The target is a DUF2513 domain-containing protein from Bacilli, and the sequence shown may be a single domain of it. The binder is a nanobody.

Target: MELNHDCARDLLLSIEKHTNLNEHLMHDEVINLPELIDYNRDTIIYTAQKLQEAGFINGNFDSYFDGVVYISISSLTYNGHVFLDTVRDNVVWKETKKAASNFSSVSLPILLDIGAAYLKNKLSLP

Starting nanobody: QVQLVESGGGLVQAEGSLRLSCLVSGDFFSRFELGWYRQAPGKQREFVARIFSSGRTNYADSVRGRFTISKDNSKKTLYLQMGSLQPEDTAVYYCRLGADEDYWGQGTQVTVSS

Backbone model:
Amino acid sequence: MELNHDCARDLLLSIEKHTNLNEHLMHDEVINLPELIDYNRDTIIYTAQKLQEAGFINGNFDSYFDGVVYISISSLTYNGHVFLDTVRDNVVWKETKKAASNFSSVSLPILLDIGAAYLKNKLSLP
Amino acid sequence: QVQLVESGGGLVQAEGSLRLSCLVSGDFFSRFELGWYRQAPGKQREFVARIFSSGRTNYADSVRGRFTISKDNSKKTLYLQMGSLQPEDTAVYYCRLGADEDYWGQGTQVTVSS
Repeated sequence: MELNHDCARDLLLSIEKHTNLNEHLMHDEVINLPELIDYNRDTIIYTAQKLQEAGFINGNFDSYFDGVVYISISSLTYNGHVFLDTVRDNVVWKETKKAASNFSSVSLPILLDIGAAYLKNKLSLP
Repeated sequence: QVQLVESGGGLVQAEGSLRLSCLVSGDFFSRFELGWYRQAPGKQREFVARIFSSGRTNYADSVRGRFTISKDNSKKTLYLQMGSLQPEDTAVYYCRLGADEDYWGQGTQVTVSS
């Protein structure tokens, strides 16, 4: 499956909005998040797994012998916050994706760099 | 693989009661959303009730106050207590487990005679 970058951003936003300190989202809460209504369950689960592998979220991810996958999510990591804070603005995100679309694929770290460069330029920073 | 087996259906008079059971195989029972859906002849399958891993419940408006969903984690069994049954409740009732995909039972027939 490809990593859906819009789903990744929307998932980070949703976790930030719906978790308080020492709380977590159980599997059935995650897949039913209202901000994620446009994504199918496989996309949400895959995106969450990759965000944890990338170090953007904290969570518990279990695989059972029958191939059933369980996820629960407790928080964004610091690196998750850094990524989200750069691309949270809809204008920044649209321009980041536009710049990235000139290439066949772009990783999350590169998307962060593009978004940061756009923000620096808009703010007349070096 | 995940198996769900419903039981407890049958023929009942209007205003009667039934309790449906759904036995779930595997170690998934307590961690996932469970629910009951039903399908009347010629109609699409419709939501009846669900119970979340937290224990919170939702009901379709048509059954609210008449049906009660519950579960017993130690027996890995989901229940639907149906009261004040009406002919419109006649359907095949399906047990559902919501995980990475939906898992369904074979269904149990409920027939409410007037």

The site on the target combines helix residues (including H27, D28, N32 and R41), strand residues (including D62, Y64 and G67 through Y70) and loop residues such as D66. It offers charged groups, aromatic rings and small hydrophobic side chains. Numbering runs sequentially along each chain rather than following an antibody scheme, and every substitution is in the nanobody. All structures and effects described here come from computation, and none has been measured in an experiment.

## Step 1: Position 33

What happens if E33Y puts a tyrosine into CDR1? The variant is predicted to bind more weakly than the starting design. The glutamate forms a hydrogen bond with target N32, whereas the tyrosine variant has no reliable pose from which to read contacts. A rigid ring may fit here less well than a flexible acid, and E33 stays.

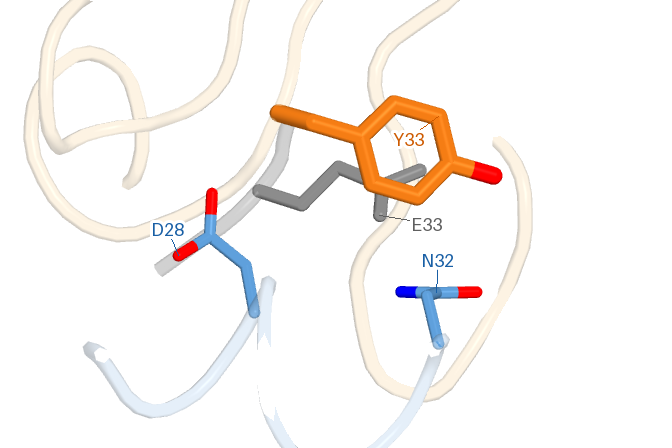
E33Y near target D28 and N32, with the old side chain in gray, the new one in orange and the target's residues in blue. The close-ups each come from a single predicted structure, whose polar contacts are dashed; the text counts only contacts that most of the models share.

## Step 2: Position 32

How much does one added hydroxyl matter, as in the CDR1 substitution F32Y? Predicted binding becomes weaker. F32 nestles among target H27, Y64, V68 and Y70, and with tyrosine the model cannot place the nanobody with confidence. A hydroxyl needs both room and a polar partner, and this cluster may not supply them.

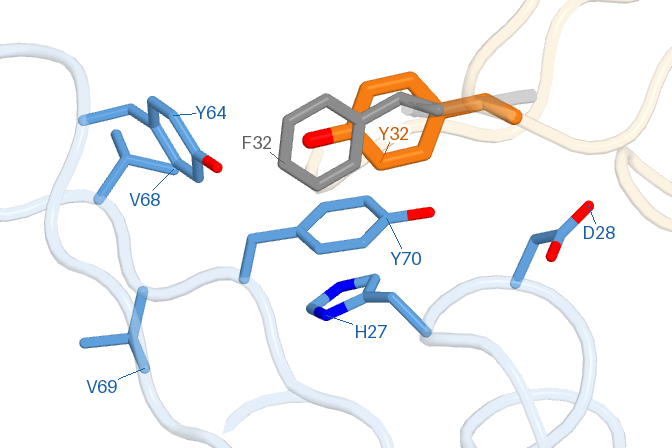
F32Y among target H27, Y64, V68 and Y70.

## Step 3: Position 53

What does a positive charge in CDR2, from S53K, do? This variant is expected to bind more weakly. S53 hydrogen-bonds to target D28 through both its backbone and its hydroxyl. Lysine might seem a natural partner for an aspartate, but no dependable pose emerges. The short reach of serine probably matters more than an opposite charge.

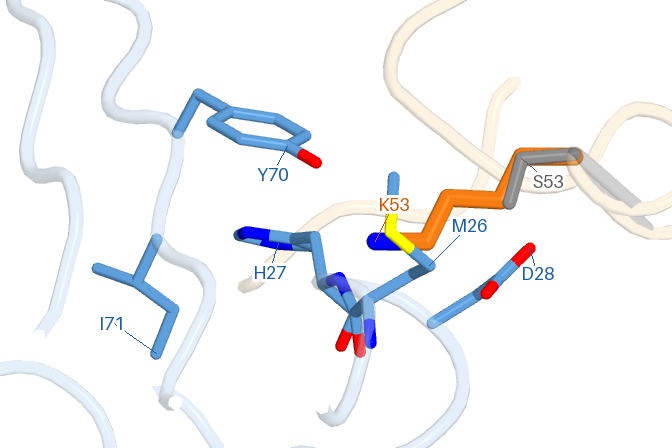
S53K, laid onto the earlier design's pose, near target M26, H27 and D28.

## Step 4: Position 99

And what of a larger hydrophobic side chain in CDR3, through A99L? The prediction is for weaker binding. The backbone of A99 forms a hydrogen bond with target R41, while the leucine variant's placement is uncertain. Where a backbone approaches the target so closely, there may be little space for more than a methyl group.

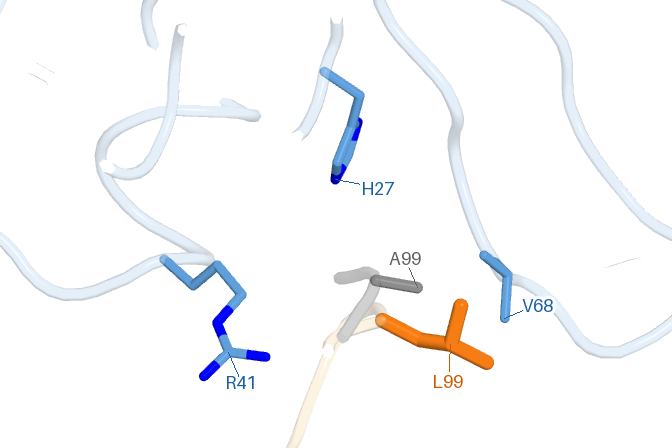
A99L near target H27, R41 and V68.

## Step 5: Position 96

How does the nanobody respond to R96W, at the base of CDR3? It is predicted to bind more tightly, and this becomes the best design so far. R96 sits near target R41, positive beside positive, whereas the tryptophan makes no consistent contact with the target.

Elsewhere, the backbone of nanobody D100 gains a hydrogen bond to target R41, nanobody F32 loses contact with target Y64, and nanobody E33 comes near the similarly charged target D28. The gain could reflect relief of repulsion or a resettling of the loop, since the new ring holds on to nothing in the target.

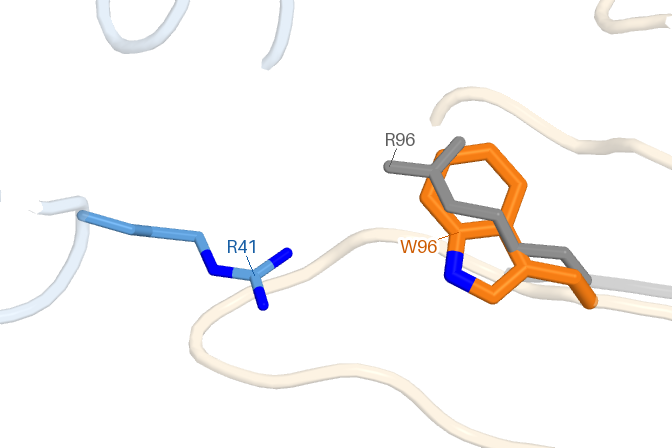
R96W beside target R41.

## Step 6: Position 28

With W96 in place, what comes of F28Y in CDR1? Predicted binding tightens, and Y28 is carried forward. The phenylalanine rests against target Y64 and V68. Tyrosine keeps those contacts, also leans on target D66, and hydrogen-bonds to it. Unlike the one tried at position 32, this hydroxyl has an evident partner, which plausibly explains the gain.

Nanobody D100 also acquires a hydrogen bond to the backbone of target V69. The improvement comes even though the backbones of nanobody Q1 and V2 lose their bonds to target D66, and nanobody E33 loses its bond to target N32.

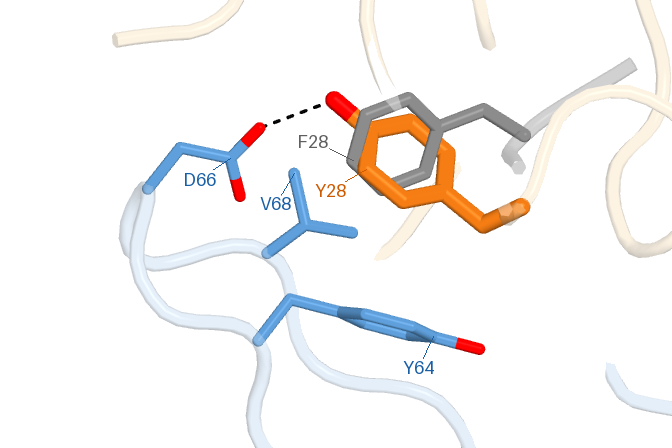
F28Y against target Y64, D66 and V68.

## Step 7: Positions 28, 99 and 103

What follows from Y28F/A99M/Y103L, spanning CDR1 and CDR3? The variant is predicted to bind far more weakly than the best design so far, and its pose is unreliable. It gives up the hydroxyl that bonds to target D66, enlarges A99, whose backbone now bonds to target H27, and removes the Y103 ring from target V68. Reversing step 6 probably costs something, but the blame cannot be divided among the three.

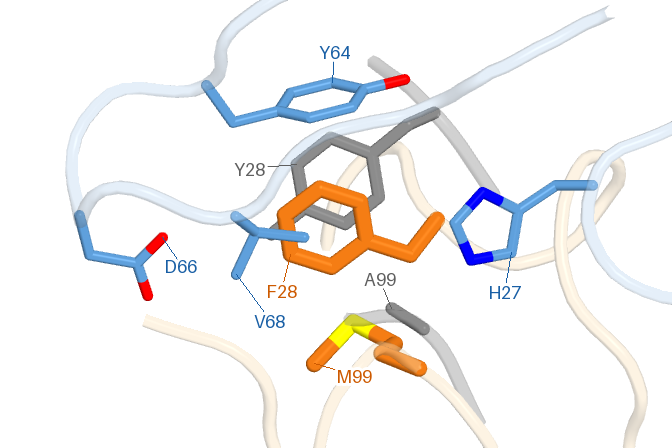
Y28F/A99M near target H27, Y64, D66 and V68.

## Step 8: Positions 28, 31 and 32

Suppose CDR1 is rewritten as Y28V/R31N/F32E: what then? Expected binding is much weaker, with no trustworthy pose. R31 forms a salt bridge with target D62, hydrogen-bonds to target Y64 and lies along target Y70, and asparagine has neither its charge nor its length. The rings of Y28 and F32, which both meet target V68, vanish too, one of them replaced by an acid. Any of these losses could be responsible.

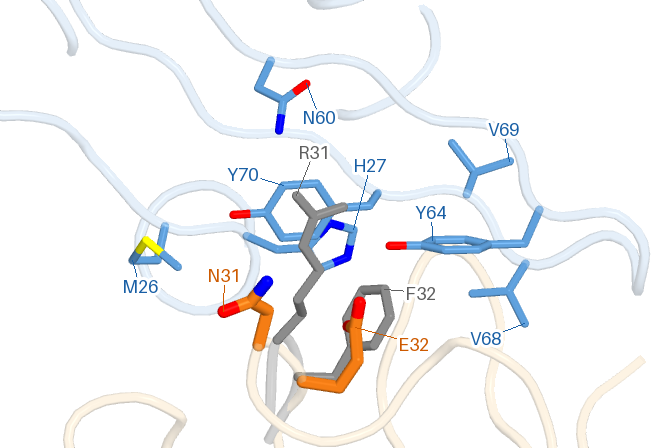
R31N/F32E, laid onto the earlier design's pose, near target H27, Y64, V68 and Y70.

## Step 9: Position 101

What is the effect of removing a CDR3 charge with E101Q? Predicted binding is essentially unchanged, and the best design so far keeps E101. Glutamate and glutamine alike only graze target R41. An acid near an arginine need not form a useful salt bridge, and this one seems to contribute little.

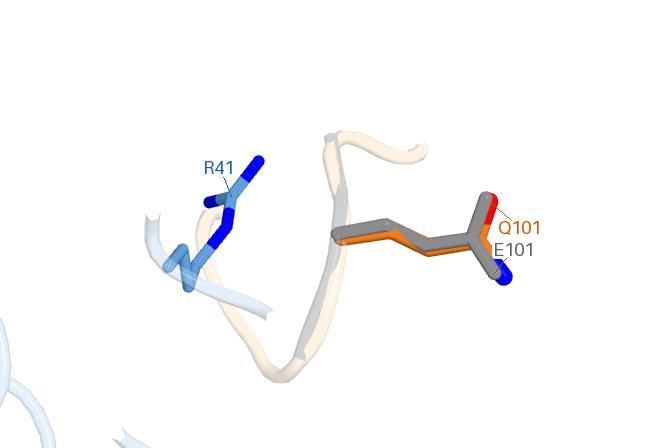
E101Q beside target R41.

## Step 10: Positions 53, 99 and 100

How does the more hydrophobic S53V/A99W/D100W fare? It is predicted to bind much more weakly and cannot be placed with any certainty. Valine lacks the hydroxyl that S53 offers target D28. In CDR3, A99 bonds through its backbone to target H27, while D100 lies against target V68 and V69 and hydrogen-bonds to target R41 and the V69 backbone. Adjacent tryptophans may overcrowd this close fit, though their effect cannot be separated from the valine's.

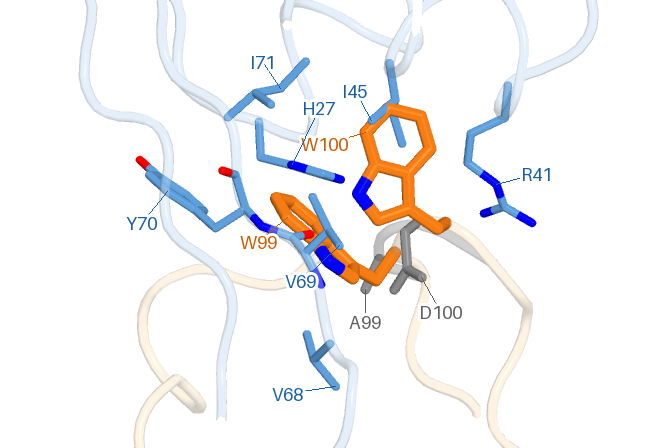
A99W/D100W, laid onto the earlier design's pose, near target H27, R41, V68 and V69.

## Step 11: Positions 28, 52 and 100

What about Y28N/F52D/D100E, with one substitution in each CDR? Modelled binding weakens sharply, and the pose is in doubt. Asparagine cannot cover target Y64 and V68 as the Y28 ring does. F52 rests on target D28, so an aspartate there could set acid against acid. Glutamate at 100 keeps the charge but may overshoot the backbone of target V69. Each is a plausible cause, and none is tested alone.

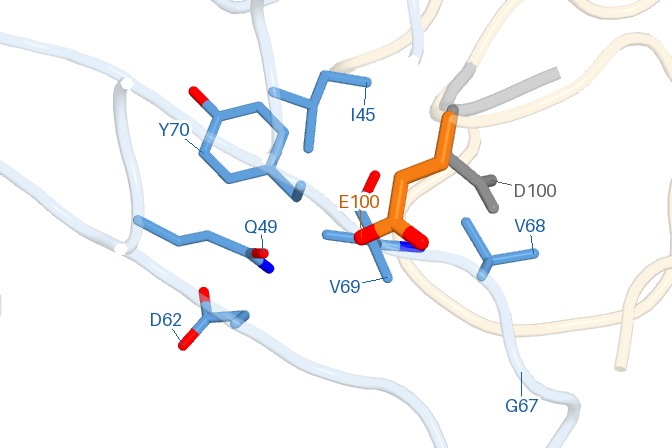
D100E, laid onto the earlier design's pose, near target G67, V68, V69 and Y70.

## Step 12: Positions 28, 100 and 102

Where does Y28K/D100Y/D102W lead? Again the computed binding is far weaker, without a credible pose. Lysine could in principle pair with target D66, but it gives up the ring at 28. Tyrosine replaces the compact D100 beside target V68 and V69, and tryptophan cannot keep the salt bridge between nanobody D102 and target R41. Only the combined cost is known.

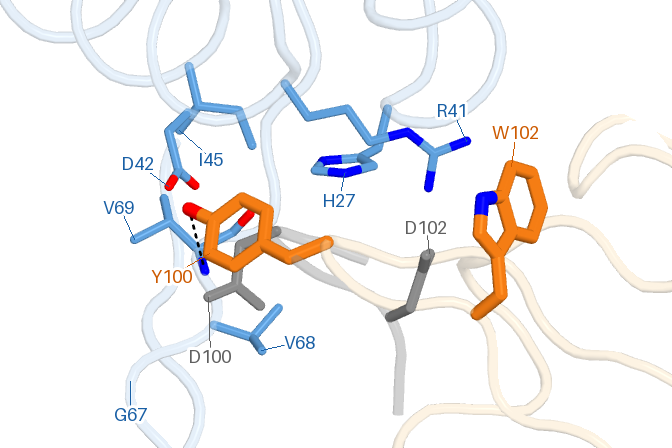
D100Y/D102W near target R41, G67, V68 and V69.

## Step 13: Position 28

What does an aliphatic side chain do in CDR1 when Y28I is made alone? The nanobody is predicted to bind far more weakly. Isoleucine still touches target Y64, but it loses target V68 and D66, including the hydrogen bond. Nanobody D100 also lets go of the backbone of target V69, and the return of the bond between nanobody E33 and target N32 does not compensate. The position appears to need the reach and polar tip of tyrosine as well as a hydrophobic surface.

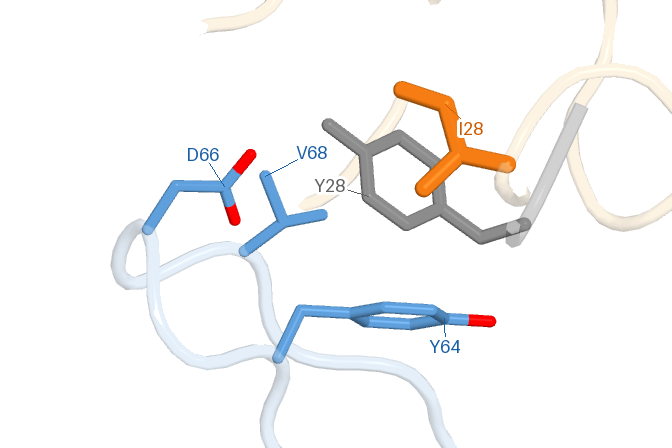
Y28I near target Y64, D66 and V68.

## Step 14: Positions 96, 100 and 101

What happens when W96R/D100N/E101R makes CDR3 more positive? The variant is predicted to bind more tightly, and all three substitutions enter the best design so far. N100 stays against target V68 and V69 and keeps the bond to the V69 backbone. It loses the backbone bond to target R41 but gains a hydrogen bond to the backbone of target G67. An amide can donate as well as accept hydrogen bonds, which suits an exposed strand edge.

R101 only brushes target R41, and nanobody V2 comes to rest on target D66. R96 is once more near target R41, so the like-charge pairing seen before step 5 is evidently tolerable in this setting. N100 offers an attractive explanation, but it cannot be credited separately.

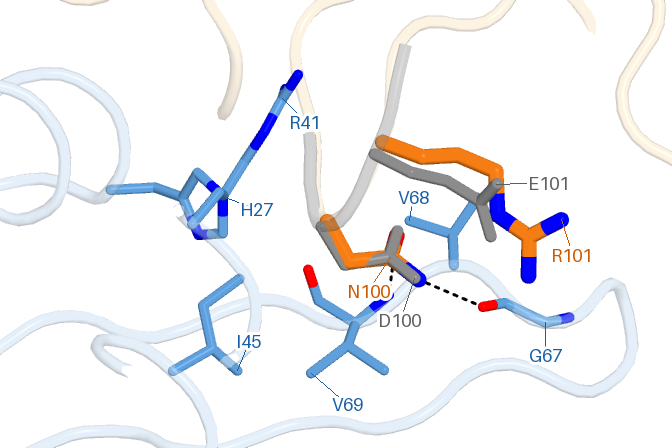
D100N/E101R near target R41, G67, V68 and V69.

## Step 15: Position 99

In this revised CDR3, how does A99F behave? Predicted binding falls steeply, and no convincing pose is found. The alanine's backbone now hydrogen-bonds to both target H27 and R41. As with leucine in step 4, the likely trouble is that a large side chain keeps the loop from getting so close.

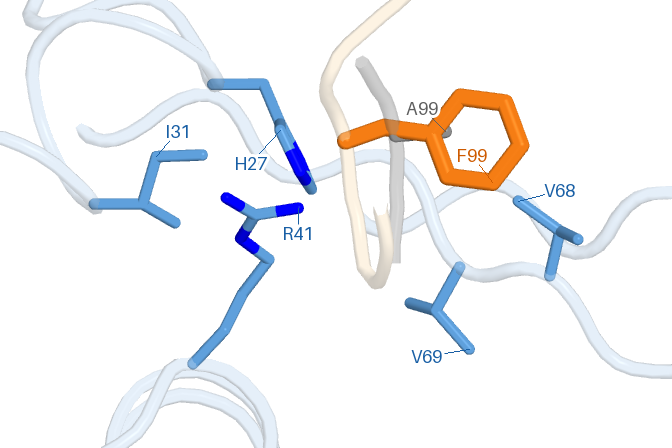
A99F near target H27, I31, R41 and V68.

## Step 16: Positions 32, 53 and 103

What results from combining F32Y/S53R/Y103H across the three CDRs? Much weaker binding is predicted, with the placement unresolved. The variant adds a hydroxyl where F32 meets target H27, V68 and Y70, puts a long base where S53 bonds to target D28, and shrinks the ring that Y103 sets against target V68. The first two echo steps 2 and 3, although their individual shares here are unknown.

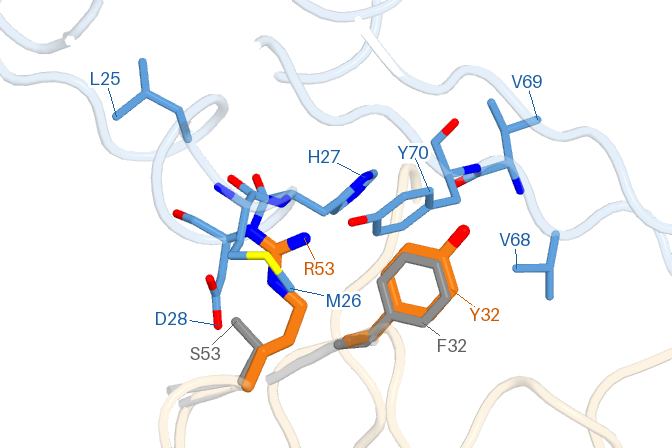
F32Y/S53R, laid onto the earlier design's pose, near target H27, D28, V68 and Y70.

## Step 17: Position 33

How does E33Y fare now that the design around it has changed? It is expected to bind far more weakly. E33 now lies against target D28, acid beside acid, and tyrosine keeps that contact while removing the charge. That sounds helpful, so the contacts do not explain the loss. Together with step 1, the result suggests that tyrosine suits this position poorly, whichever target residue the glutamate meets.

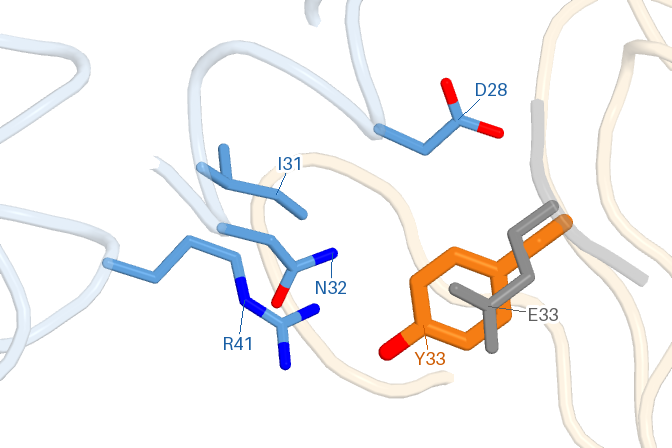
E33Y near target D28, I31 and N32.

## Step 18: Position 31

What changes with R31H in CDR1? Computed binding is a great deal weaker. Histidine stays against target Y70 but loses the salt bridge to target D62 and the hydrogen bond to target Y64, probably because it is shorter and mostly uncharged.

Nanobody V2 and Y28 also lose their packing against target D66. The backbones of nanobody V2 and N100 gain bonds to target D66 and R41 respectively, and nanobody E33 no longer has its charge close to target D28, but these shifts do not make up the difference.

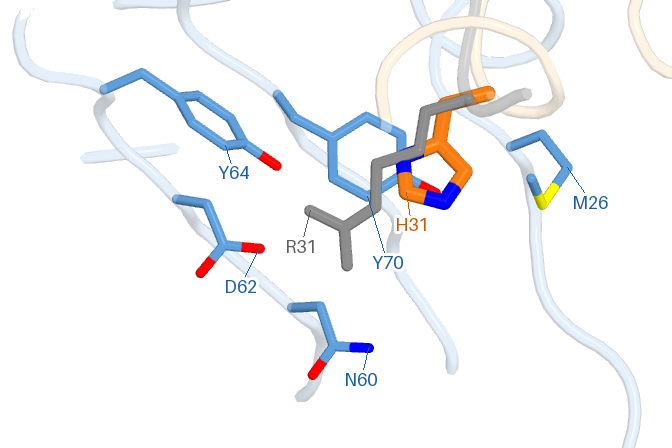
R31H near target D62, Y64 and Y70.

## Step 19: Position 103

What does an acid at the end of CDR3, from Y103D, bring? The variant is predicted to bind much more weakly. Y103 presses against target V68, which aspartate hardly reaches. Nanobody V2 also loses contact with target D66, while the like-charge pairing of nanobody E33 with target D28 eases. A small charged group is probably a poor substitute for a ring beside a hydrophobic valine.

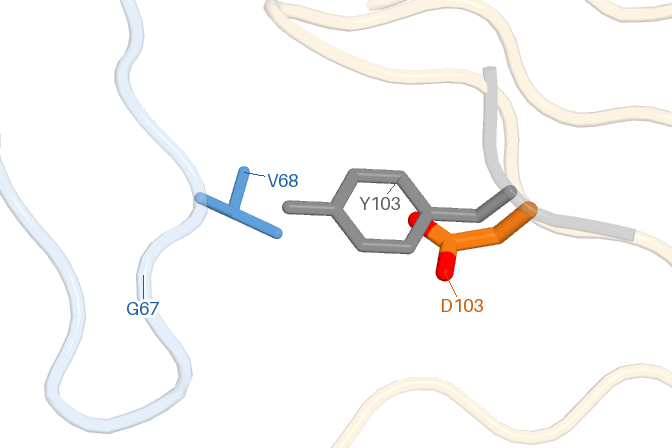
Y103D near target G67 and V68.

## The resulting design

The best design overall comes from step 14 and differs from the start by F28Y/D100N/E101R, with position 96 back at arginine. It is predicted to bind far more tightly than the starting nanobody, and its interface is modelled with confidence.

Final nanobody: QVQLVESGGGLVQAEGSLRLSCLVSGDYFSRFELGWYRQAPGKQREFVARIFSSGRTNYADSVRGRFTISKDNSKKTLYLQMGSLQPEDTAVYYCRLGANRDYWGQGTQVTVSS

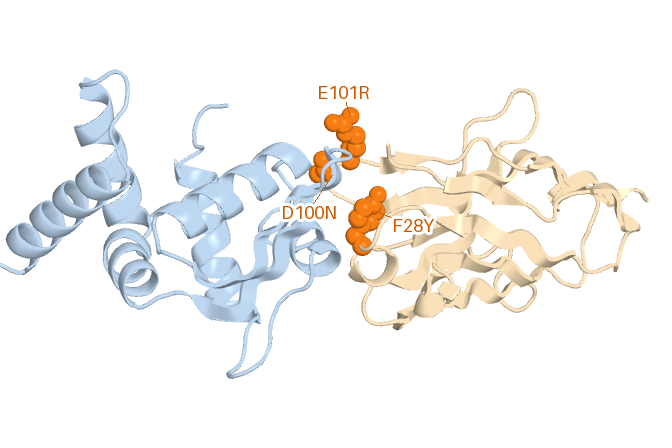
The whole final complex, with the target in pale blue, the nanobody in pale orange and the side chains that differ from the start as orange spheres.

So what does this target want from a binder? The predictions favor aromatic rings around target V68: tyrosine at nanobody position 28, whose hydroxyl reaches target D66, phenylalanine at 32 and tyrosine at 103. They also favor arginine at 31, long and charged enough to pair with target D62.

Where the nanobody's backbone meets the target, they favor small residues, namely serine at 53 against target D28 and alanine at 99 against target H27 and R41. The best design places asparagine at 100 along the backbone of target G67 and V69, and it keeps F52 on target D28 and D102 paired with target R41, though none of these three positions is varied alone. Position 101 appears permissive, and the preference at 96 may depend on its neighbors.

The predictions argue against bulk at 99, long bases at 53, tyrosine at 32 or 33, and smaller replacements at 28, 31 or 103. They also caution against judging by charge alone, since the best design tolerates like charges near both target D28 and R41.